Researcher: What is the starting design, and how does it sit on its target?

The target, a toxin from Leminorella: MYKLSHLAAIDFASIYEYTLTAFGAAQADDYTNALENILGSIVQSPFIGRAYPDIHQEIRRVDYRHHAIFYRIRKNDVFVLRILHQQMEPLIHFSAEE

The starting minibinder: DELSDEELRDMSYVDLIRLFQRKVRRILRRGGSSARSREIISRVIRDLPRIVDDNGEIDPEILRRIV

Structure prediction before any mutation:
Amino acid sequence: MYKLSHLAAIDFASIYEYTLTAFGAAQADDYTNALENILGSIVQSPFIGRAYPDIHQEIRRVDYRHHAIFYRIRKNDVFVLRILHQQMEPLIHFSAEE
Amino acid sequence: DELSDEELRDMSYVDLIRLFQRKVRRILRRGGSSARSREIISRVIRDLPRIVDDNGEIDPEILRRIV
């Protein structure tokens, strides 16, 4: 199973709202369903994400279309840390987690 | 009230996402793109992170209040 951090839940909600506003409900549903499917694939194969040691050795990254999913593997789940647009600087957005 | 407390507590992230998508679709069907509908939709969307705690657990009490 996977779980979203509070910040990842904010990221997900922001993606939905943006896509809804820009492209409408069908597109927003389709894109967020696809993101959820990618999260499910990560649960099945947690090591498919590449290591992203620039932030921390435990952090892995998977890209889907315009977004990067940052997660770590916990004992009993996959913990999604952020879902950031690919043009964002990850180090800046992770520093807010201090 | 379609869901019991235990069903809310056992709700997956897939179920939660589907619930929010259905709420938004319902608002659009009833009120279209009106300013009131957009305000309500924005609040529904922003409720999603409020139900997730720092450990990624879904709070069923907050979820019930939103549903």

Modeller: All structures here are computed models, and the binding outcomes are predictions drawn from them, not measurements. On the binder's second helix, Tyr13 lies against target Tyr2, Lys3 and Leu4, while Val14 and Ile17 meet target Glu36. Binder Gln21 hydrogen-bonds to target Thr32 and Asn33, and binder Arg25 pairs with target Asp29. The third helix covers the target helix running from His6 to Glu17, and the following loop reaches target Lys3 and Arg74.

Researcher: How does the binder fare with p.Gln21Arg, p.Leu28Gln, p.Ser42Val and p.Asn55Met?

Modeller: The set is predicted to be severely damaging, and no reliable pose emerges. Valine cannot make binder Ser42's side-chain hydrogen bond to target Glu17, but the blame could lie with any of the changes.

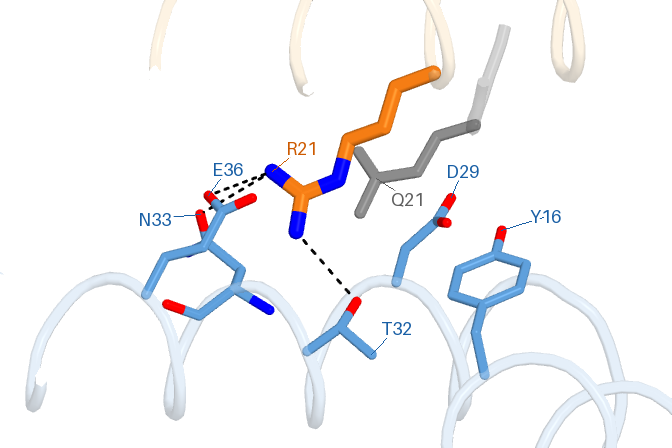
Binder p.Gln21Arg near target Tyr16, Asp29 and Glu36, with the old side chain gray, the new orange and target residues blue. Dashes in these pictures mark polar contacts in a single prediction; the description keeps to bonds found in a majority of the models.

Researcher: What about p.Asn55Ser with p.Gly56Phe, in the loop?

Modeller: The prediction is heavy damage, with the binder's placement uncertain. Binder Asn55 has a backbone hydrogen bond to target Arg74, and Gly56 only grazes the target. A bulky ring may not suit a bend made with glycine, though the serine could also matter.

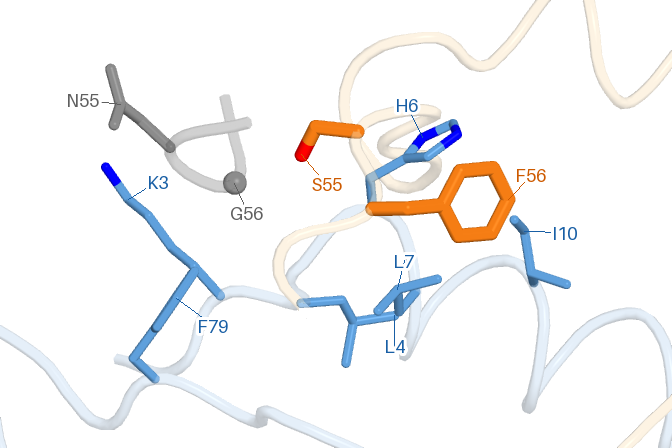
Binder p.Gly56Phe and p.Asn55Ser, laid onto the earlier pose near target Lys3, Leu4 and Phe79.

Researcher: And p.Leu28His alone, on the second helix?

Modeller: It is predicted to be highly damaging, leaving no dependable pose. Binder Leu28 merely brushes target Ala25, so its contacts don't explain this. As the polar glutamine also belongs to a poor variant, leucine may support the binder's own fold.

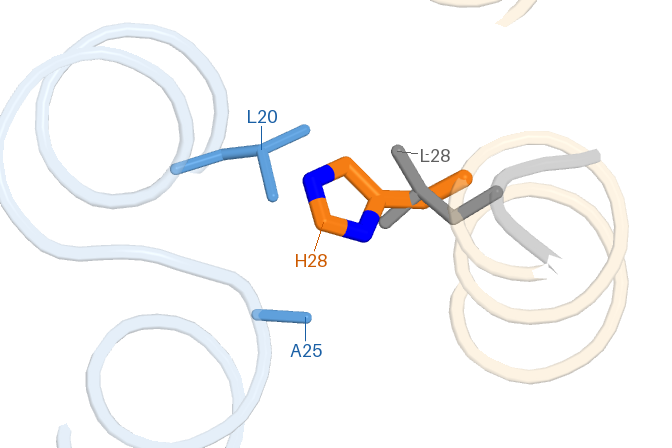
Binder p.Leu28His near target Leu20 and Ala25.

Researcher: What comes of p.Val14Glu, p.Ile17Tyr, p.Arg18Thr and p.Glu57Met?

Modeller: Together they are predicted to be very damaging, and the docking becomes unreliable. The new glutamate could repel target Glu36, tyrosine needs more room beside target Phe12, and methionine cannot keep the salt bridge to target Lys3. None is isolated.

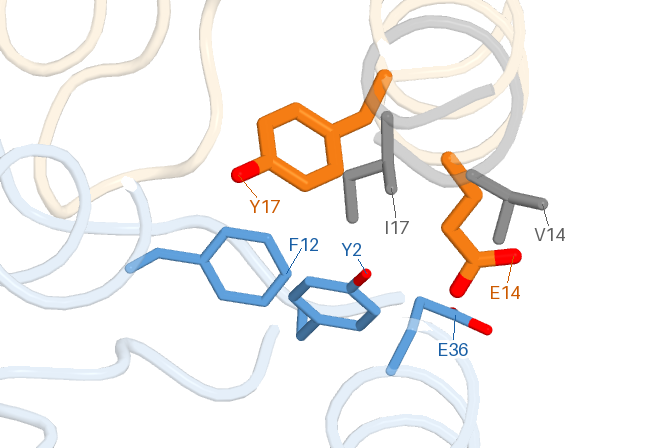
Binder p.Ile17Tyr and p.Val14Glu, laid onto the earlier pose near target Tyr2, Phe12 and Glu36.

Researcher: How does p.Val14Pro do?

Modeller: This change is predicted to be advantageous, and it gives the best design so far. The proline keeps valine's contact with target Glu36 and adds target Tyr2. Target Ala13 now meets binder Pro49 in place of Leu48. Proline often suits a helix's first turn, so it may steady this end while offering a compact surface to the tyrosine.

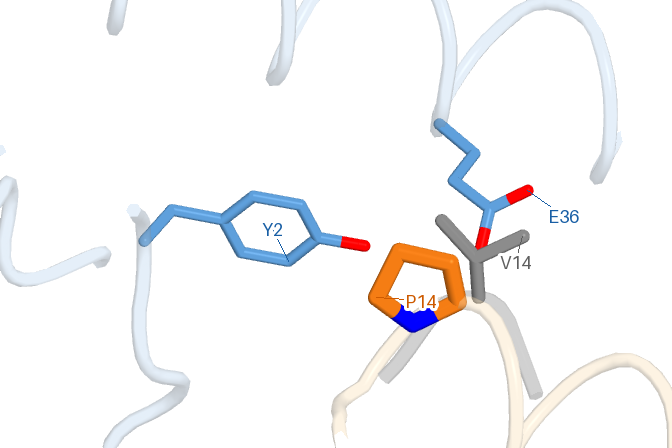
Binder p.Val14Pro with target Tyr2 and Glu36.

Researcher: From there, what do p.Pro14Asn, p.Gln21Ala, p.Asp53Thr and p.Glu57Gln do?

Modeller: They are predicted to be strongly damaging, with no trustworthy pose. The proline ring goes, alanine cannot hydrogen-bond to target Thr32 and Asn33 as glutamine does, and position 57 loses the charge facing target Lys3. These losses may add up.

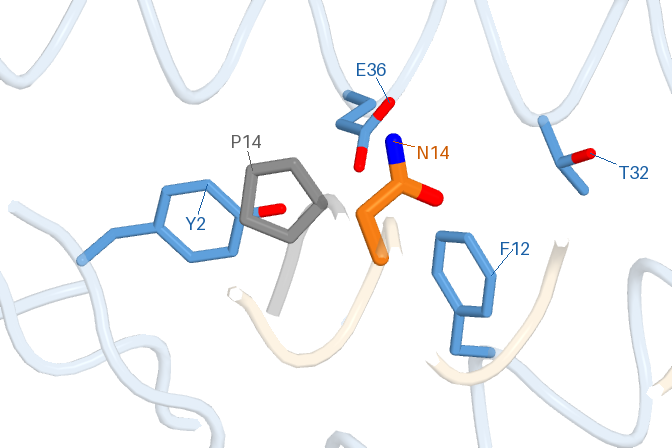
Binder p.Pro14Asn, laid onto the earlier pose near target Tyr2 and Glu36.

Researcher: And p.Pro14Ala, p.Ile17Val, p.Ser42Arg and p.Ile45Tyr?

Modeller: Major damage is predicted, and the binder finds no convincing position. Positions 14 and 17 shrink, while 42 and 45 grow. Binder Ile45 fits against target Ala13, Tyr16 and Glu17, where tyrosine may be too large, though that is only one candidate cause.

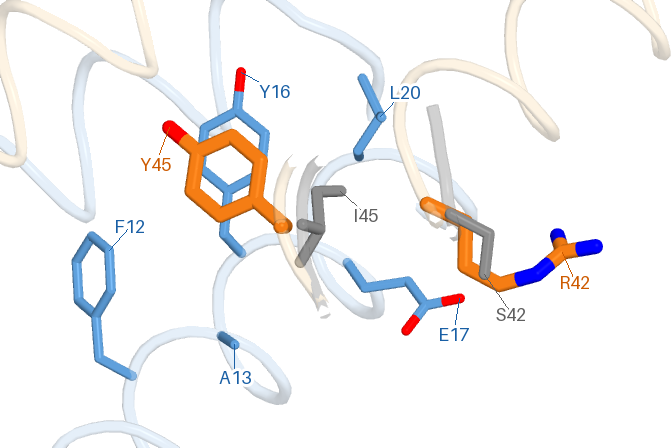
Binder p.Ile45Tyr and p.Ser42Arg near target Ala13, Tyr16 and Glu17.

Researcher: What does p.Gly56Glu do by itself?

Modeller: It is predicted to be damaging. The glutamate finds no lasting partner, even with target Lys3 nearby. Binder Phe20 and Val52 gain packing, but Ile17 loses target Glu36, Val24 loses target Leu20, and Pro49 loses its backbone hydrogen bond to target His6. Along with the phenylalanine variant, this suggests the loop relies on glycine's flexibility.

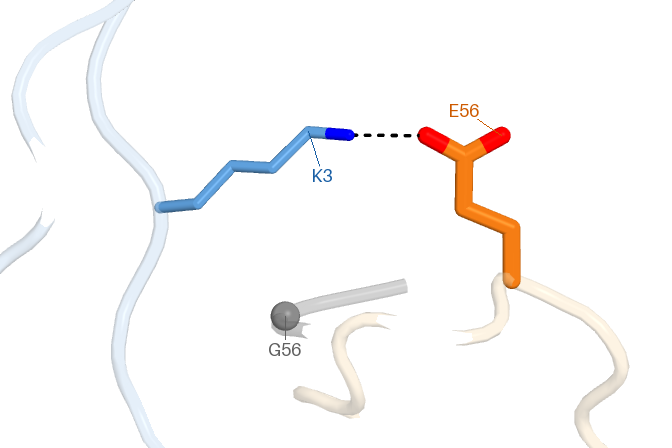
Binder p.Gly56Glu near target Lys3, with the old binder laid onto the new pose.

Researcher: How about p.Tyr13Phe, p.Leu48Met, p.Asp53Lys and p.Asn55Asp?

Modeller: The combination is predicted to be advantageous and becomes the best design so far. Binder Phe13 gives up target Lys3 and the hydrogen bond to Leu4's backbone, but keeps target Tyr2 and Leu4 and gains Phe12, a good nonpolar match. Binder Met48 settles against target Ala13, which leucine only skims. Binder Lys53 stays peripheral, and Asp55 keeps the backbone bond to target Arg74, perhaps with helpful charge attraction. The credit belongs to the group.

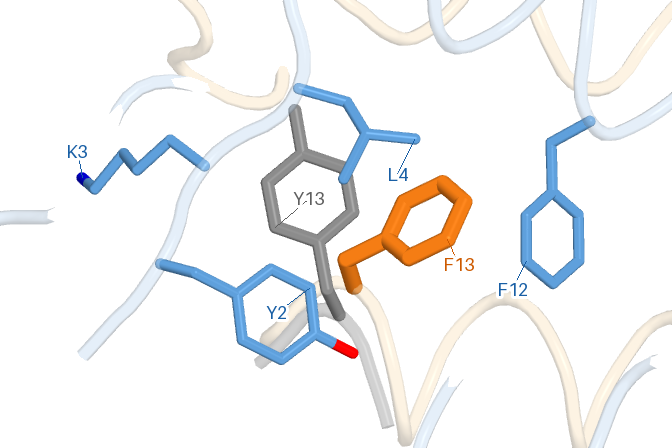
Binder p.Tyr13Phe with target Tyr2, Lys3, Leu4 and Phe12.

Researcher: What follows from p.Ile17Tyr, p.Pro49Phe, p.Lys53Arg and p.Asp55Phe?

Modeller: These are predicted to be severely damaging. Binder Tyr17 hydrogen-bonds to target Thr32 and Asn33, but binder Gln21 loses target Tyr16, Asp29 and Thr32, as though crowded out. The backbone bonds from position 49 to target His6 and from 55 to target Arg74 also disappear. The new contacts apparently cannot repay those losses.

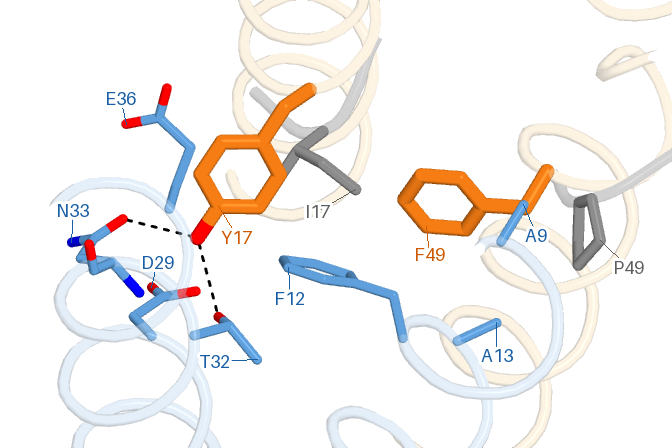
Binder p.Ile17Tyr and p.Pro49Phe near target Phe12, Ala13, Thr32 and Asn33.

Researcher: And p.Arg43Gln, on the third helix?

Modeller: It is predicted to be tolerated, with essentially no change, so the best design so far stands. Neither side chain holds onto the target, which probably makes this charge dispensable.

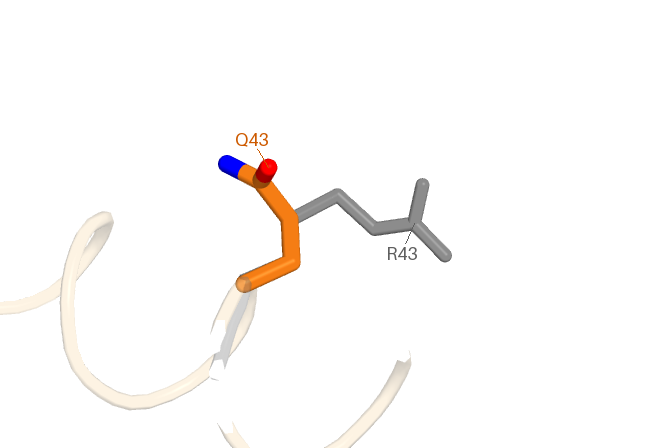
Binder p.Arg43Gln, with no target residue close enough to draw.

Researcher: What about p.Asp1Ser with p.Gln21Arg?

Modeller: The pair is predicted to be advantageous, making a new best design so far. Binder Arg21 keeps target Tyr16 and Thr32, packs against Asn33 instead of hydrogen-bonding to it, and forms salt bridges with target Asp29 and Glu36. Binder Phe13 loses target Tyr2. Position 1 has no stable contact either way, so a positive charge in this acidic patch is the likelier cause, though it isn't tested alone. Its poor showing in the first trial may reflect the changes around it.

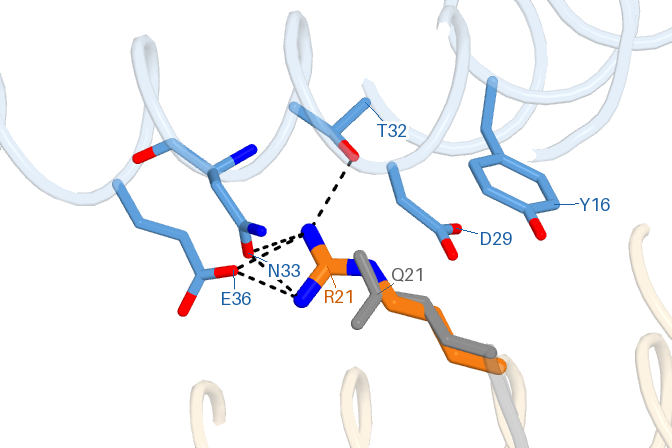
Binder p.Gln21Arg with target Tyr16, Asp29, Thr32, Asn33 and Glu36.

Researcher: How does p.Glu61Asp compare?

Modeller: The prediction is that it is tolerated, a neutral change that is not kept. It shortens an acidic side chain on the fourth helix, and neither version engages the target.

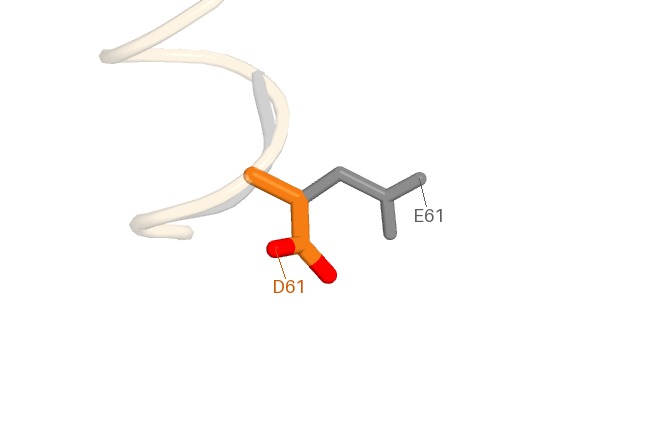
Binder p.Glu61Asp, with no target residue near enough to show.

Researcher: And p.Arg50Lys with p.Ile62Glu?

Modeller: These are predicted to be tolerated, making little difference, and are not carried forward. Binder position 50 stays positive and just grazes target His6, while 62 has no lasting target contact, so little at the interface is at stake.

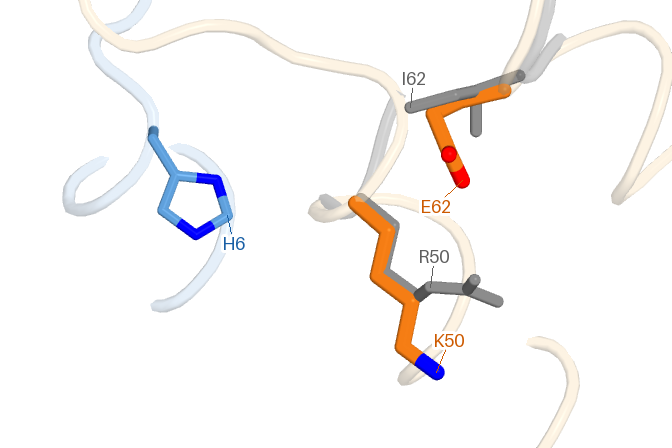
Binder p.Arg50Lys and p.Ile62Glu, with target His6.

Researcher: What happens with p.Arg21Lys and p.Glu57Asp?

Modeller: The pair is predicted to be tolerated, about level with the best design so far, which stays. Binder Lys21 loses the salt bridge to target Asp29, but keeps the one to Glu36 and hydrogen-bonds to Thr32 and Asn33. Binder Asp57 still pairs with target Lys3, without the packing. Charge seems to count for more than exact shape.

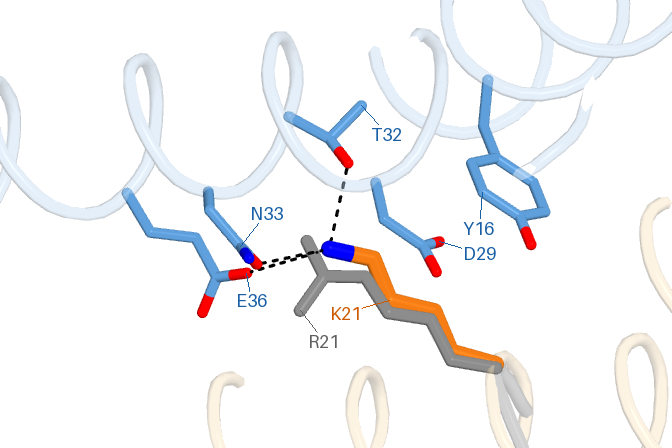
Binder p.Arg21Lys with target Asp29, Thr32, Asn33 and Glu36.

Researcher: And p.Arg21Asp, p.Val24Ile, p.Arg46Lys and p.Glu57Ala?

Modeller: Heavy damage is predicted, with no credible pose. Aspartate would put a negative charge beside target Asp29 and Glu36, and alanine cannot pair with target Lys3. The changes facing target Tyr16 and Glu17, at binder positions 24 and 46, are chemically milder but cannot be cleared.

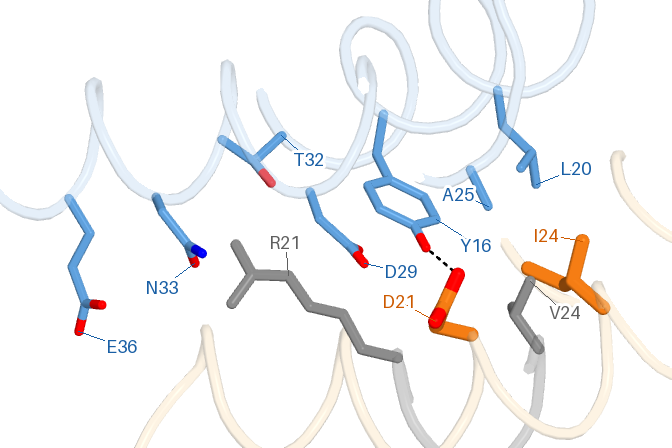
Binder p.Arg21Asp and p.Val24Ile near target Tyr16, Leu20, Asp29 and Glu36.

Researcher: What do p.Phe13Tyr and p.Arg21His give?

Modeller: They are predicted to be damaging, and are not kept. Binder Tyr13 regains target Tyr2, Lys3 and the bond to Leu4's backbone, but loses Phe12. Binder His21, shorter and mostly uncharged, keeps target Tyr16 and Thr32 yet forms neither salt bridge. Binder Pro14 and Phe20 gain packing, while Met48 loses target Ala13. The missing charge is a plausible cause, though either change may contribute.

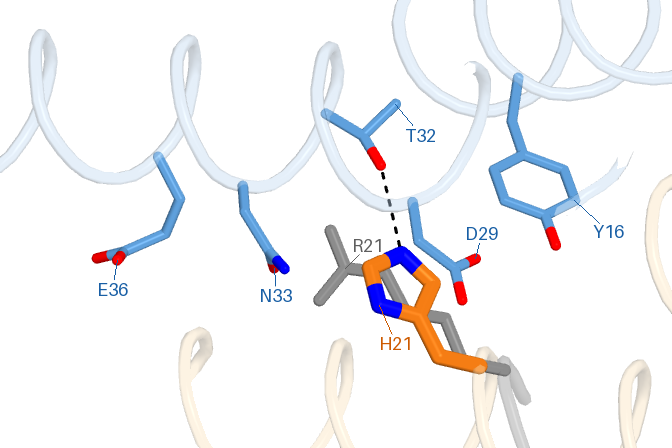
Binder p.Arg21His with target Tyr16, Asp29, Thr32 and Glu36.

Researcher: Which design is best overall?

Modeller: The one carrying p.Asp1Ser, p.Tyr13Phe, p.Val14Pro, p.Gln21Arg, p.Leu48Met, p.Asp53Lys and p.Asn55Asp. It is predicted to be far better than the start, with a confidently modelled interface.

Its sequence: SELSDEELRDMSFPDLIRLFRRKVRRILRRGGSSARSREIISRVIRDMPRIVKDDGEIDPEILRRIV

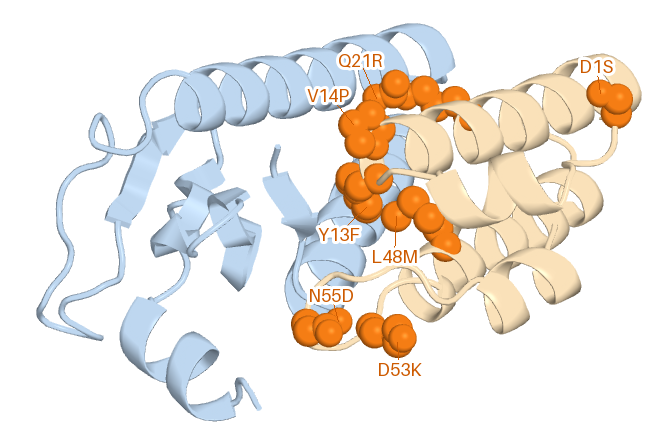
The final complex, with the target pale blue, the binder pale orange and side chains that differ from the start as orange spheres.

Researcher: So what does this target want from a binder?

Modeller: The predictions favor nonpolar packing bordered by matched charges. Binder Phe13, Pro14 and Ile17 cover target Tyr2, Leu4 and Phe12, while binder Val24, Ile45, Met48, Pro49 and Val52 line the target helix from Ala9 to Tyr16. Binder position 21 does best with a long positive side chain, arginine or lysine, facing target Asp29 and Glu36, which binder Arg25 and Arg18 also engage. Target Glu17 takes binder Ser42 and Arg46, and target Lys3 suits an acid at 57. The favored designs keep backbone hydrogen bonds from binder 49 and 52 to target His6, and from 55 to target Arg74.

The clearest things to avoid are histidine in place of binder Leu28 and glutamate in place of Gly56, although both original residues hardly meet the target. On weaker evidence from combined changes, the predictions also disfavor acids at binder 14 or 21, large rings at 17, 45, 49, 55 or 56, and losing the charge at 57. Binder positions 43, 50, 61 and 62 accept the changes tried, with no predicted gain.